User: How does a nanobody get a grip on a mostly helical surface where charged side chains, which are costly to take out of water, lie among greasy ones? The target is the type I-E CRISPR-associated protein Cse2/CasB.

Target sequence: MSGGTYLSFMRDADVRQVLLGWWGDLEINRADRATLRRCRSAGEVALHPAYHRLRRALRGSNSVNSEALAVVAGLLAHVRVDNPGLEFPAQMARPKGEGRGAAVSGLRFRRLLRIEQREDLLGPIIRVVALLGGKANVASLADSVYWWNENTRKRWALAYYENAPEEK

Starting nanobody: EVQLQESGGGLVQAGGSLRLSCAASGRTFSRYNMGWFRQAPGKEREFVAEILRRGGPPYYADSVKGRFTISRDNAKNTVYLQMNSLKPEDTAVYYCAAYRVGPRLQKYWGQGTQVTVSS

Modelled complex:
């Protein structure tokens, strides 16, 4: 609809379906998932055929940032269950049980927001996904990491603090 | 390939409910992620809801969350859209869609069913 090559996993159902299909196929293609989970950098991810299948599937009318997508692919290999009810930053804020604090502490969340370079998200976000039990909003996580910038960080802060219980 | 046929549309009062059905023909129904879209006169077709072939929580447009529920019955090759608390703004032709997972997105459409919500 808007002009240009803006790729949005959250707002474009076709683009989201390509991503979800690829991510879901990792459940069947366990060797691909295992290999991607061992990657420690976008460069390592970019060497694997599974990443290139995603990149090729997203081309067409979209301009694709290959480096951003490599970080996304590496992170999504750590998500076991798609949980689309809340945006990813809100999921970090919601307690895992009644009377508990945020699933991701305010301190850890603030450290995430100081990360400026997308590739540096890989390790910290893998740990966050583990804290969430492997459950994450796949499209929201992908969109946020793909467009990791100051505006994204500001939106994350708003979503987190609107959903986090008061820290004690 | 898959062919899709919607049913269940009609005229309903605001606040009422309707259930749309989409029957899919073909042995490969389980290969498709399924969705509902709608198009009001003079507007572009917009996403409503989708449900993945492997299950999991469905996706919904913000405008229908809490009021609409998508479901699928693989034994009957059918996807449903339960629409509650209908508003005049929900008036549209509703289309069923099937997405085939693969190296390129393949999307198939039904012919649509009219939903009209009177105030």
């Amino acid at each position: 609809m808007s002009g240009g090559t803006y790729l949005s996993f959250m707002r474009d159902a076709d683009v989201r379906q390509v991503l979800l299909g690829w991510w879901g196929d990792l459940e069947i293609n366990r060797a691909d998932r295992a290999t991607l989970r061992r990657c420690r950098s976008a460069g390592e991810v970019a060497l694997h055929p599974a990443y290139h299948r995603l990149r090729r599937a997203l081309r067409g009318s979209n301009s694709v940032n290959s480096e951003a997508l490599a970080v996304v692919a590496g992170l999504l290999a750590h998500v076991r269950v798609d949980n689309p009810g809340l945006e990813f930053p809100a999921q970090m804020a919601r307690p895992k049980g009644e009377g508990r604090g945020a699933a991701v502490s305010g301190l850890r969340f603030r450290r995430l927001l100081r990360i400026e370079q997308r590739e540096d998200l890989l390790g910290p976000i893998i740990r966050v996904v583990a804290l969430l039990g492997g459950k994450a909003n796949v499209a929201s996580l992908a969109d946020s990491v793909y467009w990791w910038n100051e505006n994204t960080r500001k939106r994350w802060a708003l979503a987190y603090y609107e959903n986090a219980p008061e820290e004690k | 390939e898959v062919q899709l046929q919607e049913s269940g549309g009609g005229l309903v009062q605001a606040g009422g409910s309707l259930r749309l059905s989409c029957a899919a023909s073909g042995r490969t129904f389980s290969r498709y992620n399924m969705g509902w879209f709608r198009q009001a006169p003079g507007k572009e077709r917009e996403f409503v809801a989708e449900i993945l072939r492997r299950g999991g929580p469905p996706y919904y447009a913000d405008s229908v969350k809490g009021r609409f529920t998508i479901s699928r019955d693989n034994a009957k090759n059918t996807v449903y859209l339960q629409m509650n608390s209908l508003k005049p703004e929900d008036t549209a032709v509703y289309y069923c869609a099937a997405y085939r997972v693969g190296p390129r997105l393949q999307k198939y459409w039904g012919q649509g069913t009219q939903v009209t919500v009177s105030s």

Reply: In general, it has to cover nonpolar surface while finding partners for the polar groups it buries. Structures and outcomes here are all computed, so each verdict rests on a prediction rather than an experiment. Each design is made from the best so far, the parent, and compared with it. Numbering runs sequentially along each chain and follows no antibody scheme.

User: What happens with E50D in CDR2 and Y99T in CDR3?

Reply: The design comes out behind in the prediction. One swap shortens an acid, and the other trades an aromatic ring for a small polar group. Neither this design nor the starting nanobody has a reliable placement on the target, so contacts cannot explain the result. Both swaps are dropped.

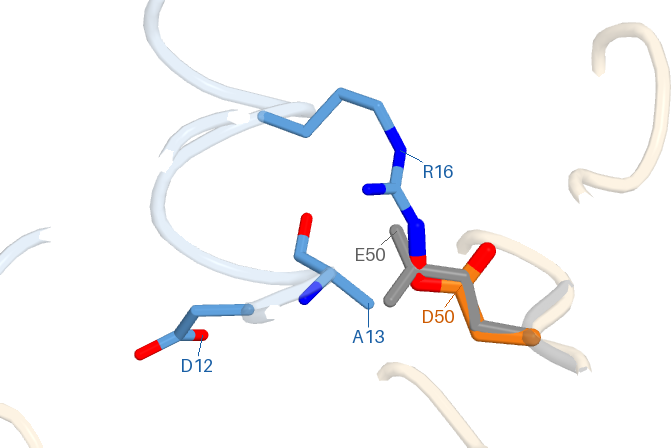
E50D near target Asp12, Ala13 and Arg16, with the old binder laid onto the new pose, the old side chain gray, the new one orange and target residues blue. Throughout, dashed lines are the polar contacts of just the one model drawn; the text follows the consensus of the predictions, so the two can differ.

User: And Y59I, in CDR2?

Reply: It falls behind the parent. A branched hydrocarbon replaces the ring and its hydroxyl, but the binder's position remains uncertain, and so does the reason.

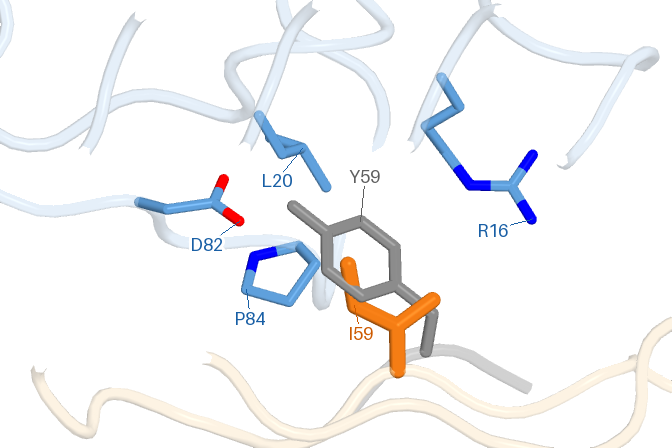
Y59I with target Arg16, Leu20, Asp82 and Pro84.

User: What about Q106K in CDR3?

Reply: The prediction puts it behind too. A neutral amide becomes a positive charge, with no dependable structure to show what either one meets.

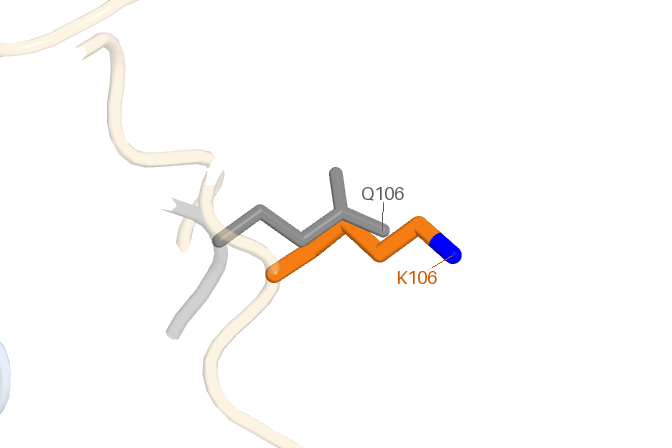
Q106K, with no target residue close enough to draw.

User: How do P103W and L105N fare in the same loop?

Reply: They come out behind, leaving the parent unchanged. A rigid proline becomes a bulky aromatic and a greasy leucine turns polar, but no trustworthy contacts emerge.

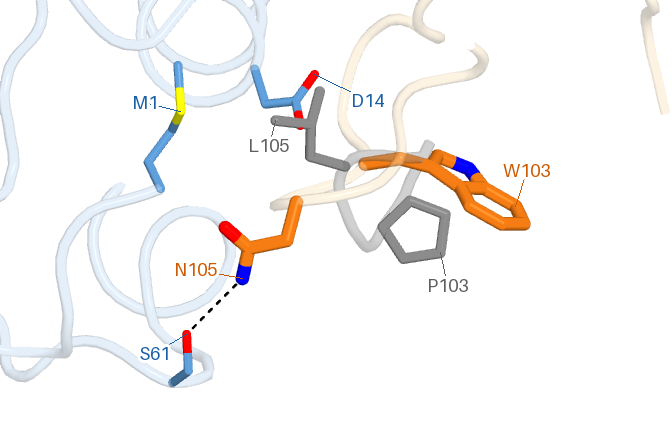
L105N and P103W with target Met1, Asp14 and Ser61, the old binder laid onto the new pose.

User: What about R53Y in CDR2 with Y99N in CDR3?

Reply: This pair also lands behind the starting nanobody. CDR2 trades a charge for a ring while CDR3 trades a ring for an amide. The placement is still unresolved, and neither swap can be singled out.

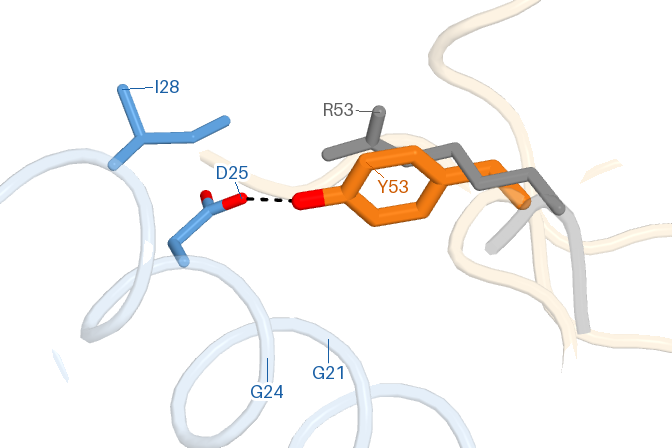
Binder swap R53Y with target Gly21, Gly24, Asp25 and Ile28.

User: What does P57D do in CDR2?

Reply: It comes out ahead in the prediction and becomes the parent. The binder now has a credible placement, with its Asp57 resting against Pro84 in a target loop. Proline restricts the backbone, so removing it may let CDR2 settle onto the site. That contact does not show a need for the negative charge.

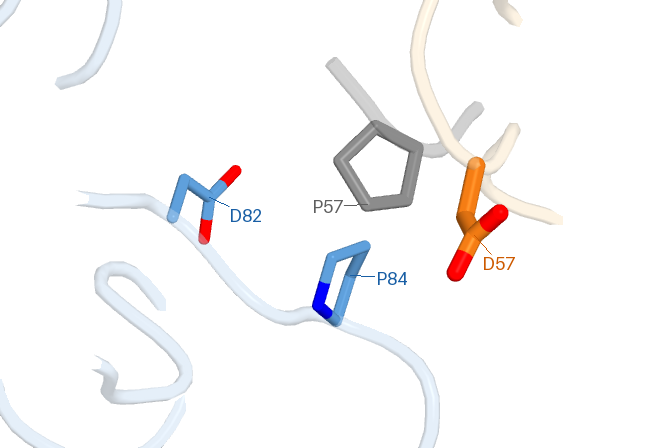
P57D with target Asp82 and Pro84.

User: And V101F, in CDR3?

Reply: The design moves ahead, and the swap is kept. Binder Val101 meets only target Gly21, whereas Phe101 also reaches target Trp22, Arg53 and Ala57. Glycine leaves an opening on a helix surface, which the larger ring plausibly fills.

The binder also shifts. Its Leu52 now lies against target Asp82, and its Arg54 and Lys107 hydrogen-bond to the target's Arg80 backbone and Gln17, respectively. In exchange, binder Asn33 lets go of target Gln17, and binder Phe37 leaves target Ala13.

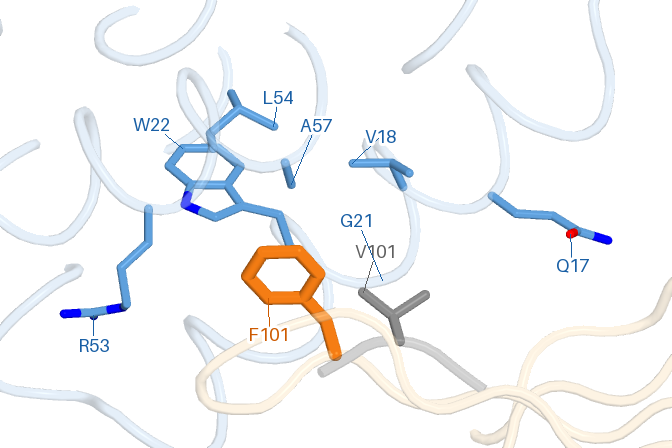
V101F with target Gln17, Val18, Gly21, Trp22, Arg53, Leu54 and Ala57.

User: How does D57S in CDR2 do with Y99F in CDR3?

Reply: Together they come out ahead, and both carry forward. Binder Ser57 keeps the aspartate's contact with target Pro84, and binder Phe99 lies against target Gln17 as the tyrosine does. Shedding a charge near target Asp82, or a hydroxyl that is costly to bury, could help, but the unchanged contacts do not settle it.

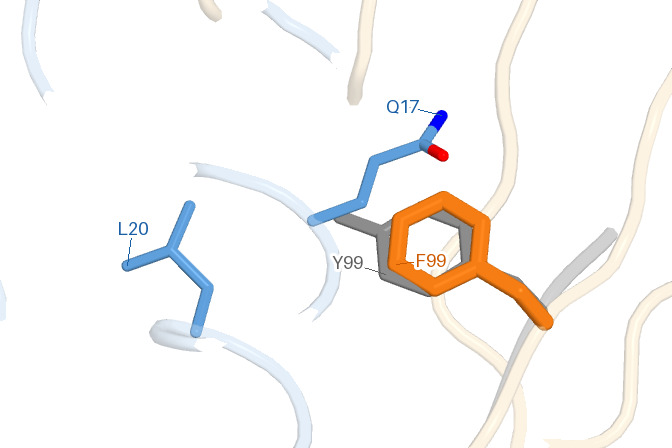
Y99F with target Gln17 and Leu20.

User: What about E50N and R54K, both in CDR2?

Reply: That design falls far behind and loses its reliable placement. In the parent, binder Glu50 only grazes target Gln17 and Leu20, while binder Arg54 forms a salt bridge with target Glu27. Lysine keeps the charge but lacks arginine's flat group of hydrogen-bond donors. That may matter, though losing the acid at position 50 could also be responsible.

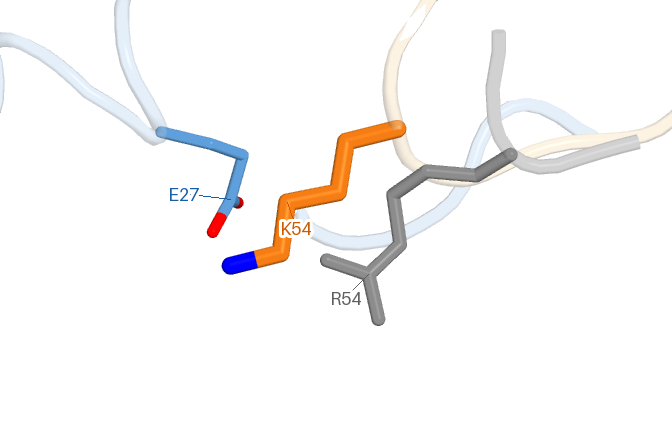
R54K with target Glu27.

User: And G55N in CDR2 with P103D in CDR3?

Reply: The prediction places this design ahead, making it the parent. Binder Gly55 has no consistent contact, but Asn55 sits against target Val81 and hydrogen-bonds to the backbone of target Asp82, a natural role for an amide. Binder position 103 only skims target Arg53 before and after. The contacts point toward Asn55, although it is not tested alone.

Elsewhere, binder Ser57 gains a hydrogen bond to the same backbone, and binder Arg54 meets target Trp23 while nearing the like charge of target Arg33. Binder Phe101 loses touch with target Val18, and binder Lys107 loses its bond to target Gln17.

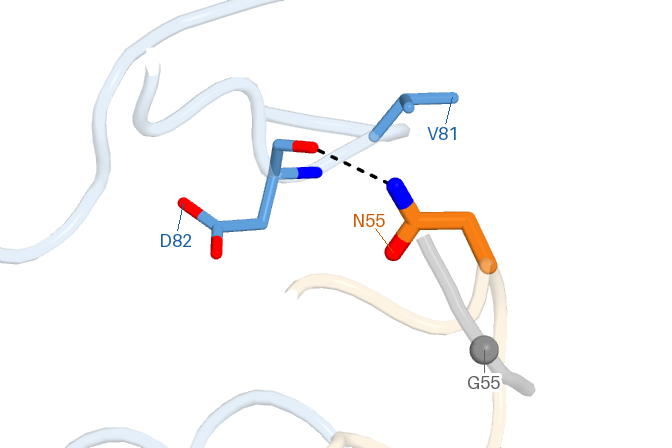
G55N with target Val81 and Asp82.

User: What comes of R54Q in CDR2 and K107S in CDR3?

Reply: They come out far behind and are discarded. Binder Gln54 still touches target Trp23 and Glu27, but a hydrogen bond replaces the salt bridge to Glu27, and contacts with target Gly24 and the Arg80 backbone vanish. Binder Lys107 pairs with target Asp14, whereas the short Ser107 finds no lasting partner. Losing both salt bridges is a likely cause, with their shares unknown.

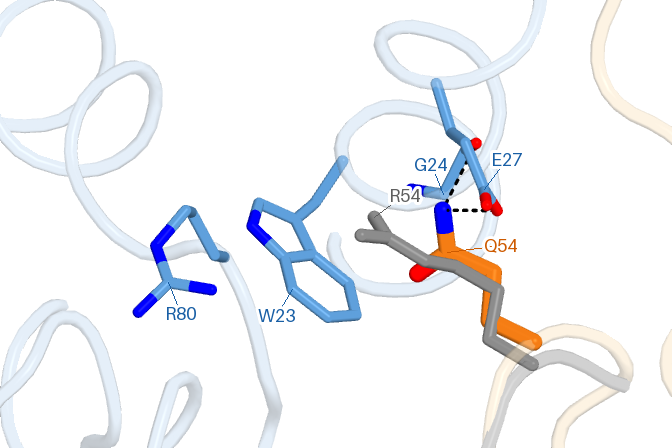
R54Q with target Trp23, Gly24, Glu27 and Arg80.

User: And K107Q by itself?

Reply: It also ends up far behind the parent. The neutral Gln107 merely brushes target Asp14, and binder Phe101 regaining target Val18 does not compensate. Because this swap stands alone, it suggests that the charge pair matters greatly to predicted binding.

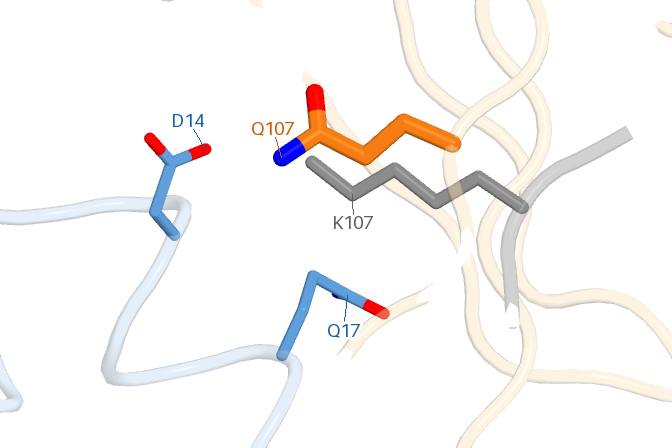
K107Q with target Asp14 and Gln17.

User: What does R53W do in the binder's CDR2?

Reply: It comes out about level, so the parent stays. Binder Arg53 forms a salt bridge with target Glu27, hydrogen-bonds to the backbone of target Gly24 and leans on target Ile28. Tryptophan lies against all three without those polar bonds. Binder Arg31 also reaches Ile28, and binder Lys107 bonds to target Gln17. The new contacts may offset the lost ones.

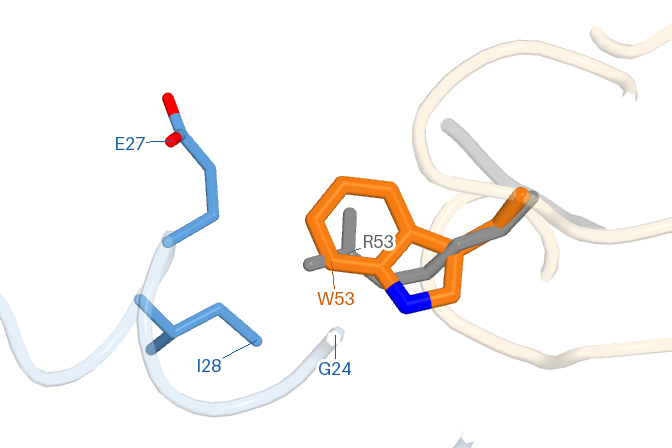
Binder swap R53W with target Gly24, Glu27 and Ile28.

User: How about P58T in CDR2, with G102T and L105F in CDR3?

Reply: This design comes out ahead, and all three swaps are kept. Binder Thr58, like the proline, hardly reaches target Pro84. Binder Thr102 keeps the glycine's faint contact with target Arg53 and adds one with target Asp25. Binder Phe105 covers target Gln17 and Val18, as leucine does, with a broader face.

The clearer gains are elsewhere: binder Glu50 forms a salt bridge with target Arg16 and a hydrogen bond with target Gln17, and binder Phe101 recovers target Val18. The interface may be seating better, but no single swap can take the credit.

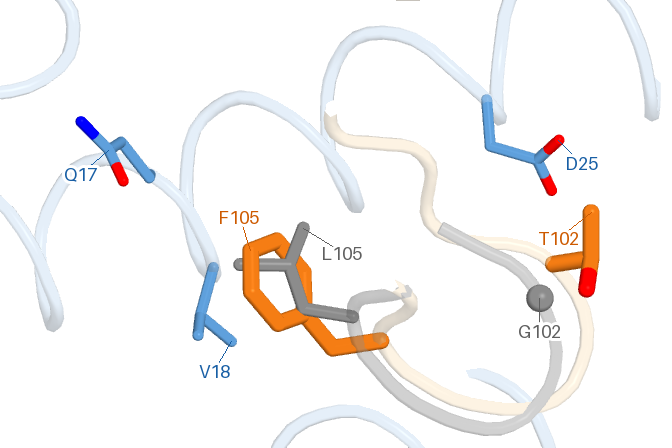
L105F and G102T with target Gln17, Val18 and Asp25.

User: What about L52N in CDR2 with F101I in CDR3?

Reply: The prediction leaves them far behind, with no dependable placement. In the parent, binder Leu52 rests on target Leu20 and Asp82, and binder Phe101 fills the patch around target Gly21. A polar asparagine probably suits Leu20 poorly, and isoleucine lacks the ring's reach. Either or both could explain the drop.

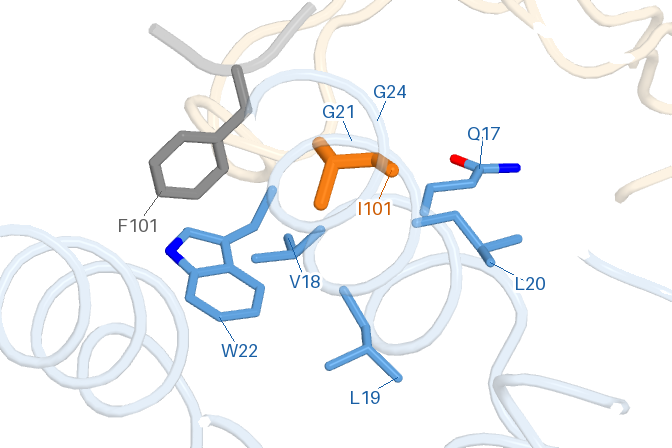
F101I laid onto the parent's pose, with target residues including Val18, Gly21 and Trp22.

User: And Y59E, in CDR2?

Reply: It finishes far behind, and the placement again becomes uncertain. Binder Tyr59 lies against target Arg16, Leu20 and Pro84 and hydrogen-bonds to target Asp82. Glutamate would put a negative charge beside that acid and against nonpolar surface, which is a plausible source of the penalty.

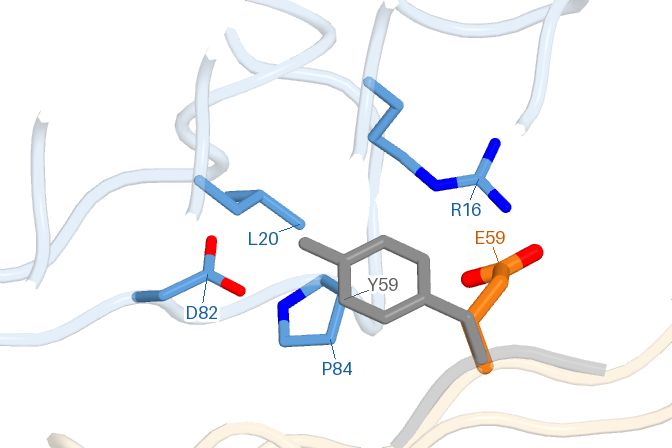
Y59E laid onto the parent's pose, with target Arg16, Leu20, Asp82 and Pro84.

User: What does Y59S do at that position?

Reply: It comes out roughly even, and the parent keeps its tyrosine. Of the tyrosine's contacts, Ser59 retains only a light touch on target Pro84. The framework may compensate, since binder Phe37 now meets target Ala13 and Gln17, and binder Phe47 meets target Arg16. The ring thus looks dispensable here, which points to charge as glutamate's problem.

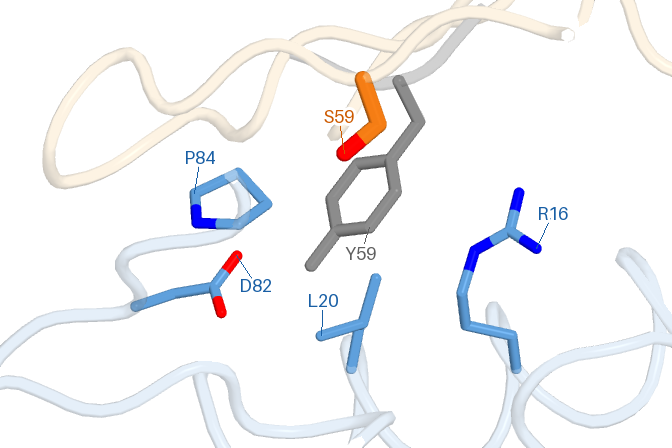
Y59S with target Arg16, Leu20, Asp82 and Pro84.

User: Which design is best overall?

Reply: The one carrying G55N, P57S (by way of aspartate), P58T, Y99F, V101F, G102T, P103D and L105F. It comes out far ahead of the start, with a confidently predicted interface, though whether it really binds is unknown.

Its sequence: EVQLQESGGGLVQAGGSLRLSCAASGRTFSRYNMGWFRQAPGKEREFVAEILRRNGSTYYADSVKGRFTISRDNAKNTVYLQMNSLKPEDTAVYYCAAFRFTDRFQKYWGQGTQVTVSS

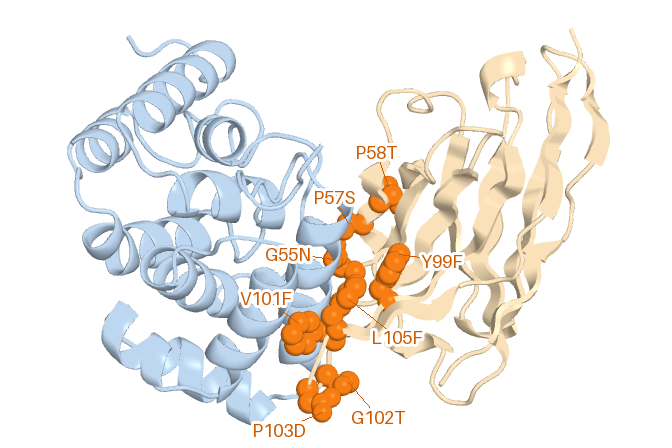
The whole final complex, with the target pale blue, the binder pale orange and side chains that differ from the start as orange spheres.

User: So what does this target want from a binder?

Reply: The predictions favor a nonpolar center flanked by matched charges. At the center, binder position 101 does best with an aromatic ring spanning target Val18, Gly21, Trp22, Arg53 and Ala57. Binder Phe99 and Phe105 cover target Gln17, and binder Leu52 covers target Leu20, though none of those three is tested alone.

Around that center, they favor binder Lys107 opposite target Asp14 and, on less direct evidence, binder Arg54 opposite target Glu27 and binder Glu50 opposite target Arg16. Along the target loop from Val81 to Pro84, they favor small, neutral hydrogen-bonding residues such as binder Asn55 and Ser57. There is some freedom too: binder position 53 accepts arginine or tryptophan, and 59 accepts tyrosine or serine.

On the binder, the predictions argue against proline at 57, glutamate at 59 and losing the positive charge at 107. Isoleucine at 59 also falls behind, though it is tried only in the starting nanobody. Replacing Arg54, Glu50, Leu52 or Phe101 looks risky as well, judging from paired swaps.